# Fitting a minibinder to a DUF4304 protein

How does a helical binder grip a surface that mixes exposed backbone, aromatic rings and charges of both signs? Each polar group it covers gives up water and needs a replacement partner. That is the problem at this site on a DUF4304 domain-containing protein from Bacteroidota.

Target sequence: MMTMLSNDVLKHFGFLVNEFGFVKLPEYHYVREIHNEFAGGGMIIKLTYDGGFWLNILVPKFDISPILNGEKRTVDYDNSLFKVYDLGNLDLDKKIYNAVSIENFSEKELWYYARLLRENPEILKGDLRKLKWKFWLLKKLRLR

Starting 84-residue minibinder: MSEAERRVRDAAERFARGLERRGPPGALERLLEIIDRVDFEAFKRFAFRALRRFRDSDDFPKLFMLKKEAVYAMEDYVEERRRR

The two are predicted to dock like this:
């Protein structure tokens, strides 16, 4: 039986499976985090809940067949073995940040993340050039 | 006060101190109020929201570990309170 949180994730991110051919990997709990992952386009799109959602695109530097076969989970690998993009960094107007409520769970965070992905369909097809450029620009503009 | 309560209050203080530069105002007071209510979900939500203010900061790795320690201590405290 899927959890209520898993149902919310599938409600907002099912388009990855239905429209872009991603495979939903089984939800898993690791320590106190709830992990939901979609594999496709040479990457894993990972939602991690620990009071709110982190949305990461994980681009593996290695063969991920053990993950796809259900033999290992992404958290079983050293994080350095993925190129990781924290999509919350694209939340320039702080809409995702402001969607997290201390008092109540809110689906707005999921809705804004899904919208961010829908507005960038080239990413979902495996073309990460625009994403890499945005992150390079953000890094150049924020610190150094 | 029990050992679990002492540990979560101490961990919350360490996390709140790390948040001083950019975290929400009154972070320690808010965390202590949430601990007093024994509200694990509110604790996780506050801690997540506070940490997210630092996601582009050089301080993020240290703050992530402090947040994790506080959440683990809170979970232990919540579990102790359920047994009473």
């Amino acid at each position: 039986m899927m959890t209520m949180l898993s149902n919310d994730v599938l409600k907002h991110f099912g388009f990855l499976v239905n429209e872009f051919g991603f495979v939903k990997l089984p939800e898993y709990h690791y320590v106190r985090e709830i992990h939901n992952e979609f594999a496709g386009g040479g990457m894993i799109i990972k939602l991690t809940y620990d009071g709110g959602f982190w949305l990461n695109i994980l681009v593996p530097k290695f063969d991920i067949s053990p993950i796809l076969n259900g033999e290992k989970r992404t958290v079983d690998y050293d994080n350095s073995l993925f190129k990781v993009y924290d999509l919350g960094n694209l939340d320039l107007d702080k809409k995702i940040y402001n969607a997290v409520s201390i008092e109540n769970f809110s689906e707005k965070e999921l809705w804004y993340y899904a919208r961010l992905l829908r507005e960038n369909p080239e990413i979902l097809k495996g073309d990460l050039r625009k994403l890499k450029w945005k992150f390079w620009l953000l890094k150049k503009l924020r610190l150094r | 006060m029990s050992e679990a309560e002492r540990r979560v209050r101490d961990a919350a203080e360490r996390f709140a101190r790390g948040l001083e530069r950019r975290g929400p105002p009154g972070a320690l007071e808010r965390l202590l109020e949430i601990i007093d209510r024994v509200d694990f979900e509110a604790f996780k939500r506050f801690a997540f929201r506070a940490l997210r203010r630092f996601r582009d900061s050089d301080d993020f790795p240290k703050l992530f570990m402090l947040k994790k320690e506080a959440v683990y201590a809170m979970e232990d405290y919540v579990e102790e309170r359920r047994r009473r």

All structures and binding outcomes here are computed, not measured. Mutations always refer to the binder, and each candidate is built on and compared with the best design so far.

## F48Y + R55Y + E75S

With F48Y + R55Y + E75S, the binder is predicted to bind more readily than the starting design. In helix 3, Y48 keeps phenylalanine's packing against target G51, G52, F53, W54 and V100, and adds hydrogen bonds to target E109 and the F53 backbone. Loop residue 55 trades a backbone hydrogen bond at target G88 for one to D86 and broader packing. In helix 4, S75 replaces a salt bridge to target R32 with a hydrogen bond. The new hydroxyl at 48 plausibly helps, though its effect is not isolated. All three carry forward.

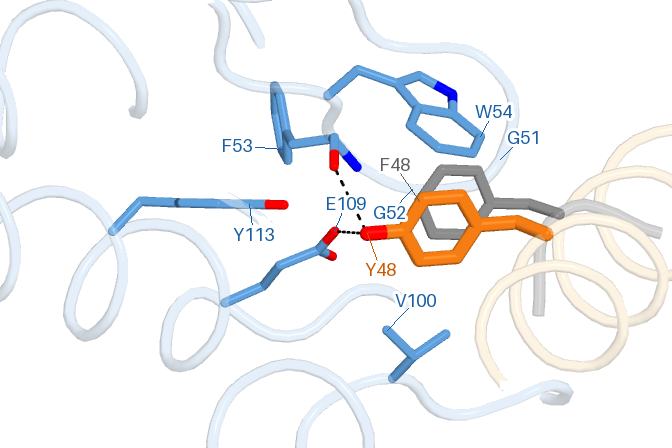
F48Y with target F53, W54 and E109, the old side chain in gray, the new in orange and target residues in blue. These views use one predicted model apiece and draw its polar contacts as dashes; the discussion ignores those that don't recur across predictions.

## R45K + R53L + F64L

With R45K + R53L + F64L, the binder is expected to bind far less avidly, and no reliable pose emerges. In helix 3, R45 normally hydrogen-bonds to target Y49 and lies against G51, I102, N104 and F105. Lysine keeps the charge but lacks arginine's flat, branched tip. Binder R53 and F64 rest on target Y97 and W54 respectively, so the leucines could also contribute.

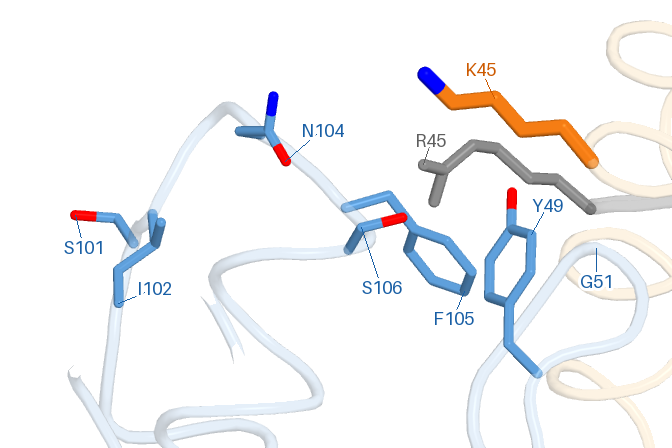
R45K beside target Y49, I102, N104 and F105.

## R45P + Y55E

The R45P + Y55E variant's predicted engagement fades sharply. It has no convincing placement. Proline removes the arginine that reaches target Y49 and N104 and lacks the backbone NH that helices use, making it a reasonable suspect. Y55E also removes a ring from target W54, but its share cannot be separated here.

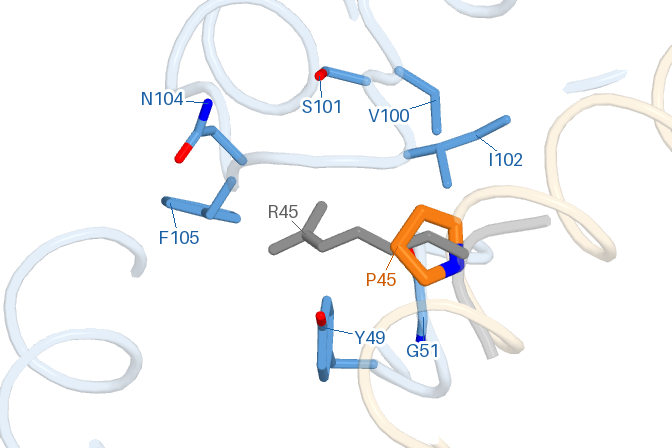
R45P laid onto the earlier design's pose, near target Y49, I102 and N104.

## R30K + F46L

For R30K + F46L, modelled binding gets much worse. Binder R30, in helix 2, forms a salt bridge with target E103, and binder F46, in helix 3, covers target I102. Both replacements keep the chemical class but are smaller and may fall short. Without a dependable pose, that remains a guess.

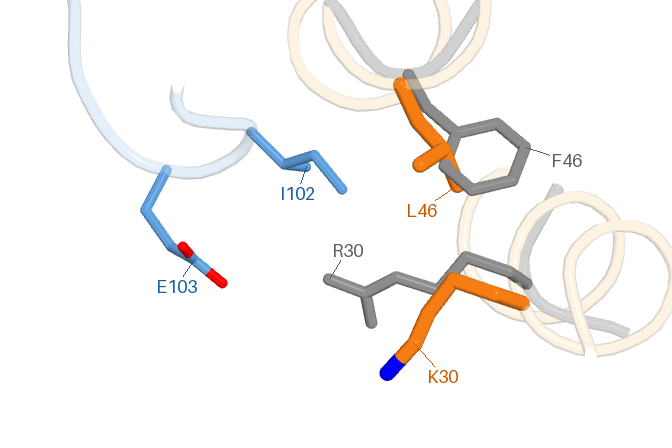
R30K + F46L overlaid on the earlier pose, with target I102 and E103.

## E41Y + R52Q

Affinity for E41Y + R52Q is estimated to be far below that of the best design so far. In helix 3, E41 hydrogen-bonds to target Y49, while binder R52 pairs with target D91, lies along I96 and Y97, and hydrogen-bonds to Y113. Short, neutral glutamine probably cannot do all that, although the variant's placement is uncertain and either mutation could be responsible.

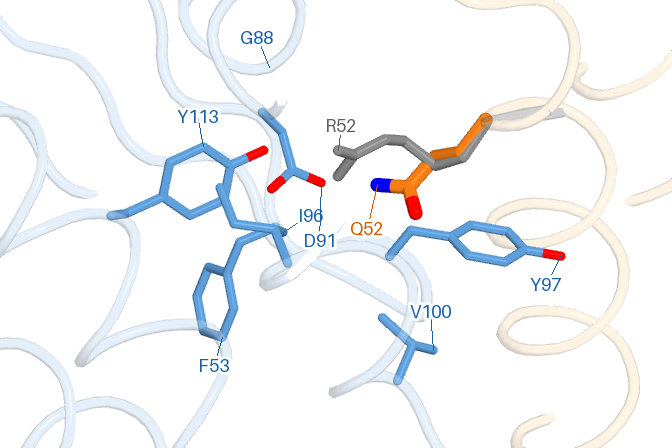
R52Q overlaid on the earlier pose, with target D91, Y97 and Y113.

## R45N + R49H

Predicted engagement by R45N + R49H wanes markedly. N45 exchanges the hydrogen bond to target Y49 for bonds to the G51 and N104 backbone. H49, one turn along the helix, bonds to target Y97 instead of the V100 backbone. These look reasonable locally, but binder R52 switches from target D91 to D86, and binder Y55 loses its D86 hydrogen bond and W54 packing. The cost may lie in that rearrangement.

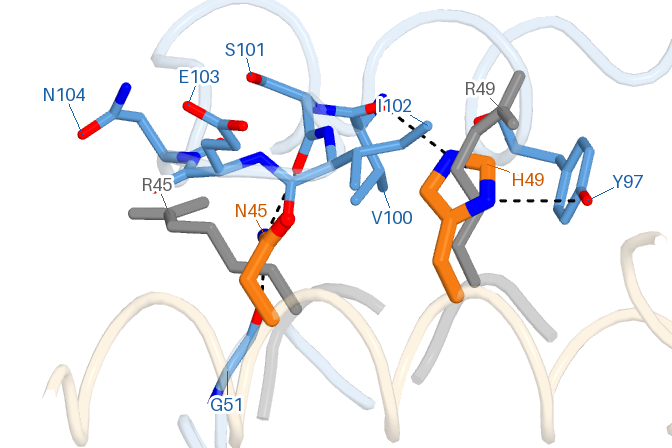
R45N + R49H with target G51, Y97, V100 and N104.

## K44E + Y55E

Given K44E + Y55E, the binder is predicted to bind more readily. In helix 3, E44 stays against target D50 and adds packing and a backbone hydrogen bond at G51. E55 gives up tyrosine's contacts for a salt bridge to target K94, despite the like charge of D86 nearby. Binder R52 moves from target D91 to D86 and onto W54. The new polar pairings may outweigh the lost ring. Both mutations are kept.

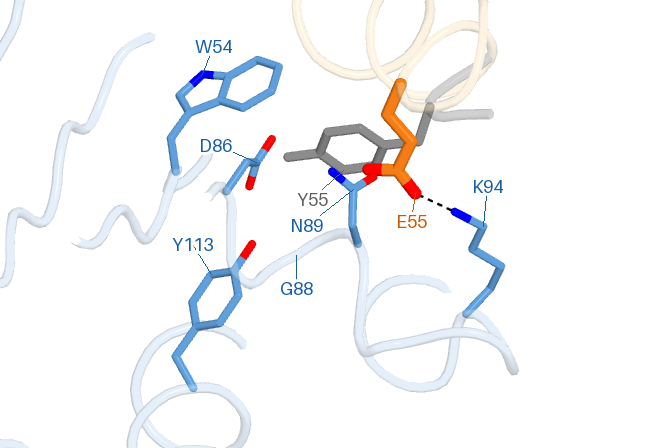
Y55E with target W54, D86 and K94.

## R45Y + E79P

With R45Y + E79P, the modelled binder binds much less avidly. R45 now only grazes target G51, and its tyrosine replacement rests on I102. P79 loses the salt bridge to target R32 and may distort helix 4. Binder E44 also leaves target D50 and G51 for R32, so the damage may extend beyond the mutated positions.

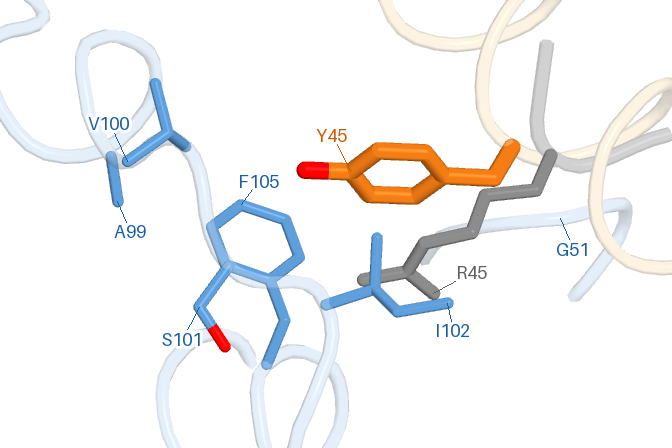
R45Y beside target G51 and I102.

## F40L + L51R + R52P

Computed engagement for F40L + L51R + R52P fades steeply, leaving no trustworthy pose. All three sit in helix 3. F40 leans on target R32, L51 on target W54, and R52 links target F53, W54, D86, Y97 and Y113. Proline removes that linking side chain and may bend the helix, while L51R puts charge into a hydrophobic contact.

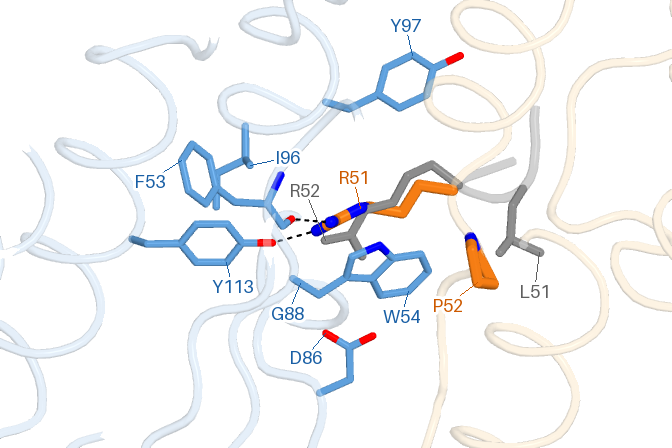
L51R + R52P with target W54, D86, Y97 and Y113.

## R52E + K67M

When it comes to R52E + K67M, predicted binding gets far worse. R52E reverses the charge facing target D86, and K67M in helix 4 removes the partner of target D50. No clear pose results, but leaving these acids unpaired is a plausible cause.

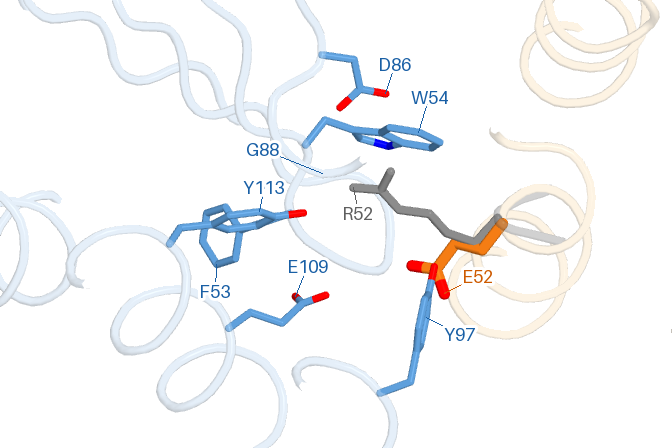
R52E overlaid on the earlier pose, with target W54, D86 and Y113.

## D56N + Y72F

The D56N + Y72F variant's affinity is estimated to be higher than that of the best design so far. In the loop, D56 has no stable partner, whereas neutral N56 nestles against target N89 and L138 and makes a backbone-to-backbone hydrogen bond with L143. In helix 4, F72 loses the hydrogen bond to target E33 but extends its packing from V31 and E33 to Y30. Binder K68 now pairs with target E33, perhaps compensating for the hydroxyl, and binder E55 no longer crowds target D86. Both mutations carry forward.

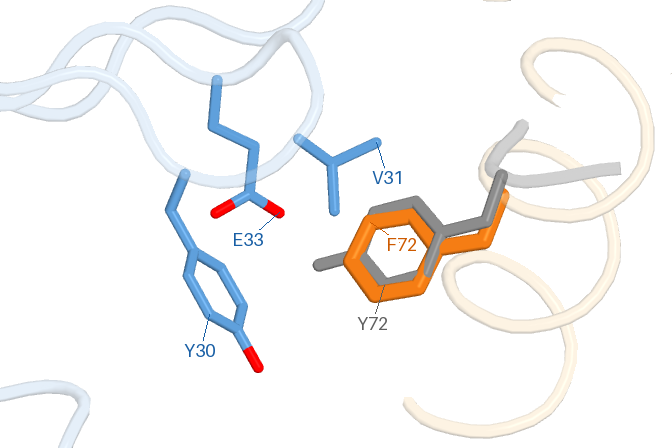
Y72F with target Y30, V31 and E33.

## F40W + N56Y + D58W

Modelled engagement by F40W + N56Y + D58W wanes greatly. W40 loses steady contact with target R32. Y56 keeps the packing but not the backbone bond to target L143. In the same loop, W58 swaps salt bridges to target R142 and R144 for packing on R142. Bulk seems a poor substitute for these polar contacts.

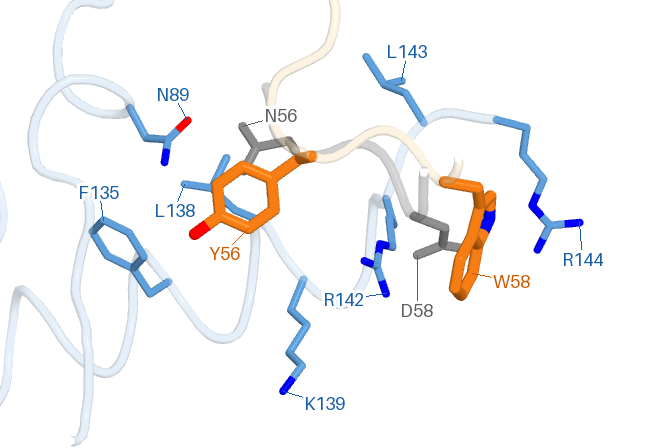
N56Y + D58W with target N89, L138, R142, L143 and R144.

## Y48L + F72Y

Carrying Y48L + F72Y, the binder is predicted to bind far less readily and finds no secure pose. F72Y restores a residue that earlier designs tolerate beside target V31 and E33, so suspicion falls on Y48L. Leucine offers neither a flat ring for target G51 and G52 nor a hydroxyl for F53 and E109.

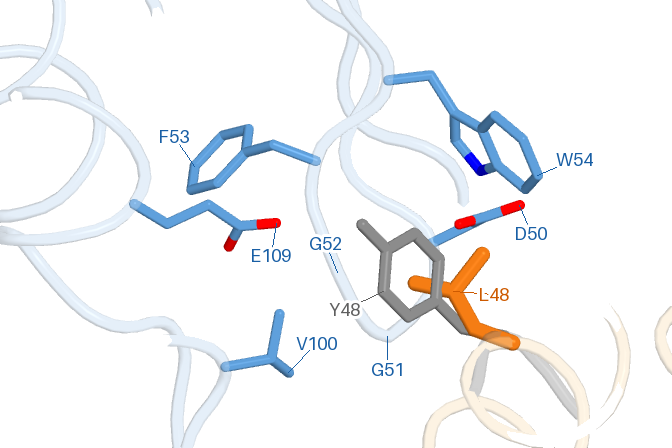
Y48L overlaid on the earlier pose, with target G51, G52, F53 and E109.

## Y48E + F72R

With Y48E + F72R, the binder is expected to bind much less avidly. Its placement is unresolved. E48 would put an acid near target E109, and R72 would replace the ring against target Y30 and V31. Both trade aromatic packing for charges that are probably costly to bury.

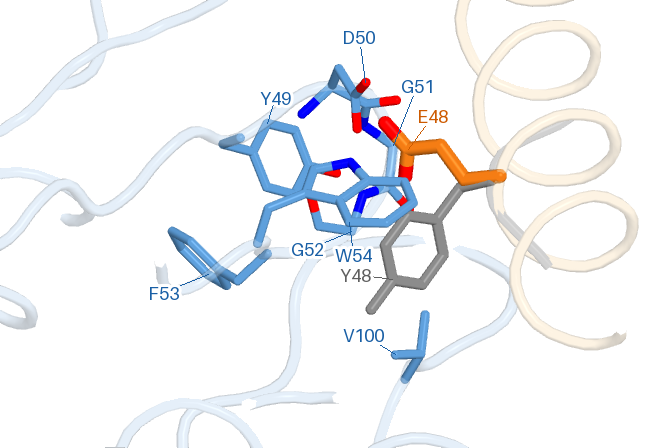
Y48E overlaid on the earlier pose, with target G51, G52, F53 and W54.

## R45K + Y48E

Predicted engagement for R45K + Y48E drops heavily, with no settled pose. Binder R45 only brushes target G51 and the region around N104 at this stage, and binder F72 is intact. Losing the Y48 ring and its hydrogen bonds is the likelier cause, although R45K may contribute.

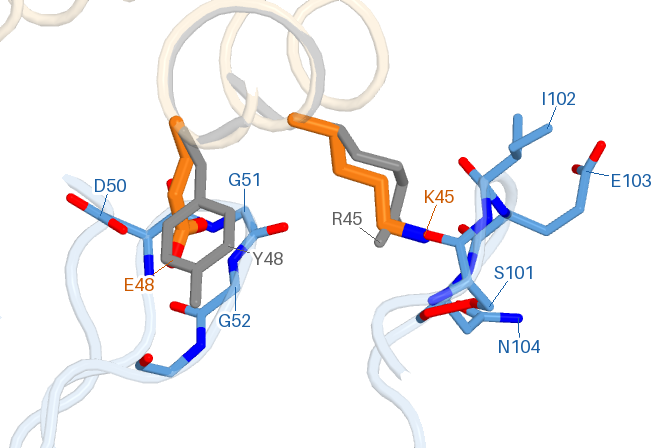
R45K + Y48E overlaid on the earlier pose, with target G51, F53, I102 and N104.

## L51F + S75Y

As for L51F + S75Y, computed binding gets much worse. F51 still touches target W54, and Y75 touches target R32 without serine's hydrogen bond. The binder shifts, losing E44's bond to target G51, F72's packing on target E33 and E79's salt bridge to target R32. The larger rings may push it out of register.

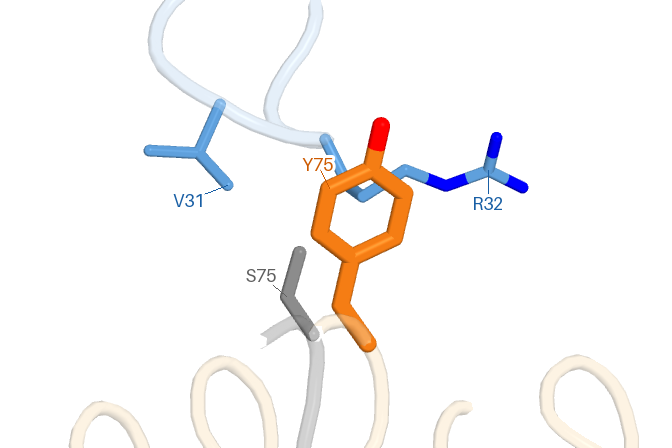
S75Y with target V31 and R32.

## R21Q + Y48M

Affinity for R21Q + Y48M is estimated to be far lower than that of the best design so far, and its pose is uncertain. Loop residue R21 normally rests on target R144. Methionine is hydrophobic but cannot reproduce tyrosine's flat face or its bonds to target F53 and E109, which fits the other non-aromatic replacements at 48.

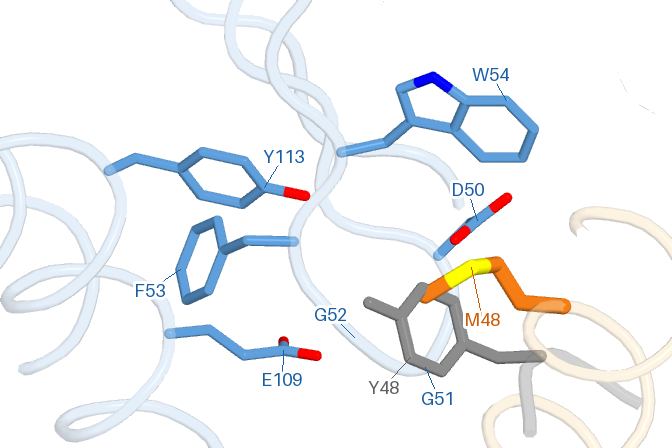
Y48M with target G51, G52, F53, W54 and E109.

## The best design overall

The best design carries K44E + F48Y + R55E + D56N + Y72F + E75S. It is predicted to bind far better than the start, with a confidently modelled interface.

Final sequence: MSEAERRVRDAAERFARGLERRGPPGALERLLEIIDRVDFEAFERFAYRALRRFENSDDFPKLFMLKKEAVFAMSDYVEERRRR

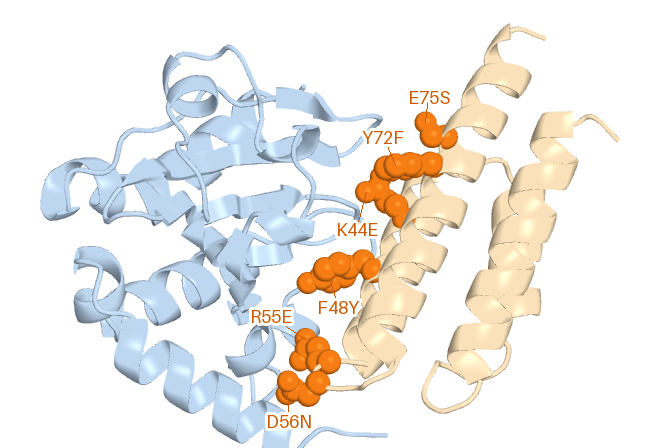
The final complex, with the target pale blue, the binder pale orange and side chains that differ from the start as orange spheres.

## What this target wants

The predictions favor a helix 3 core with tyrosine at 48, lying over target G51 and G52 and bonding to F53 and E109. They also favor arginine at 52 for target D86, Y97 and Y113, and leucine at 51 against target W54. Mutations come in groups throughout, so these individual roles are inferred.

Around the core, the predictions favor matched charges: E55 for target K94, D58 for target R142 and R144, K67 for target D50, K68 for target E33, and E79 for target R32. Binder E44, N56 and S75 supply hydrogen bonds, and F72 covers target Y30 and V31.

Avoid helix prolines, non-aromatic residues at 48 and extra bulk at 40, 51, 56, 58 or 75. Keep R45 too: every candidate replacing it is predicted to fare much worse, although its faint final contacts do not explain why.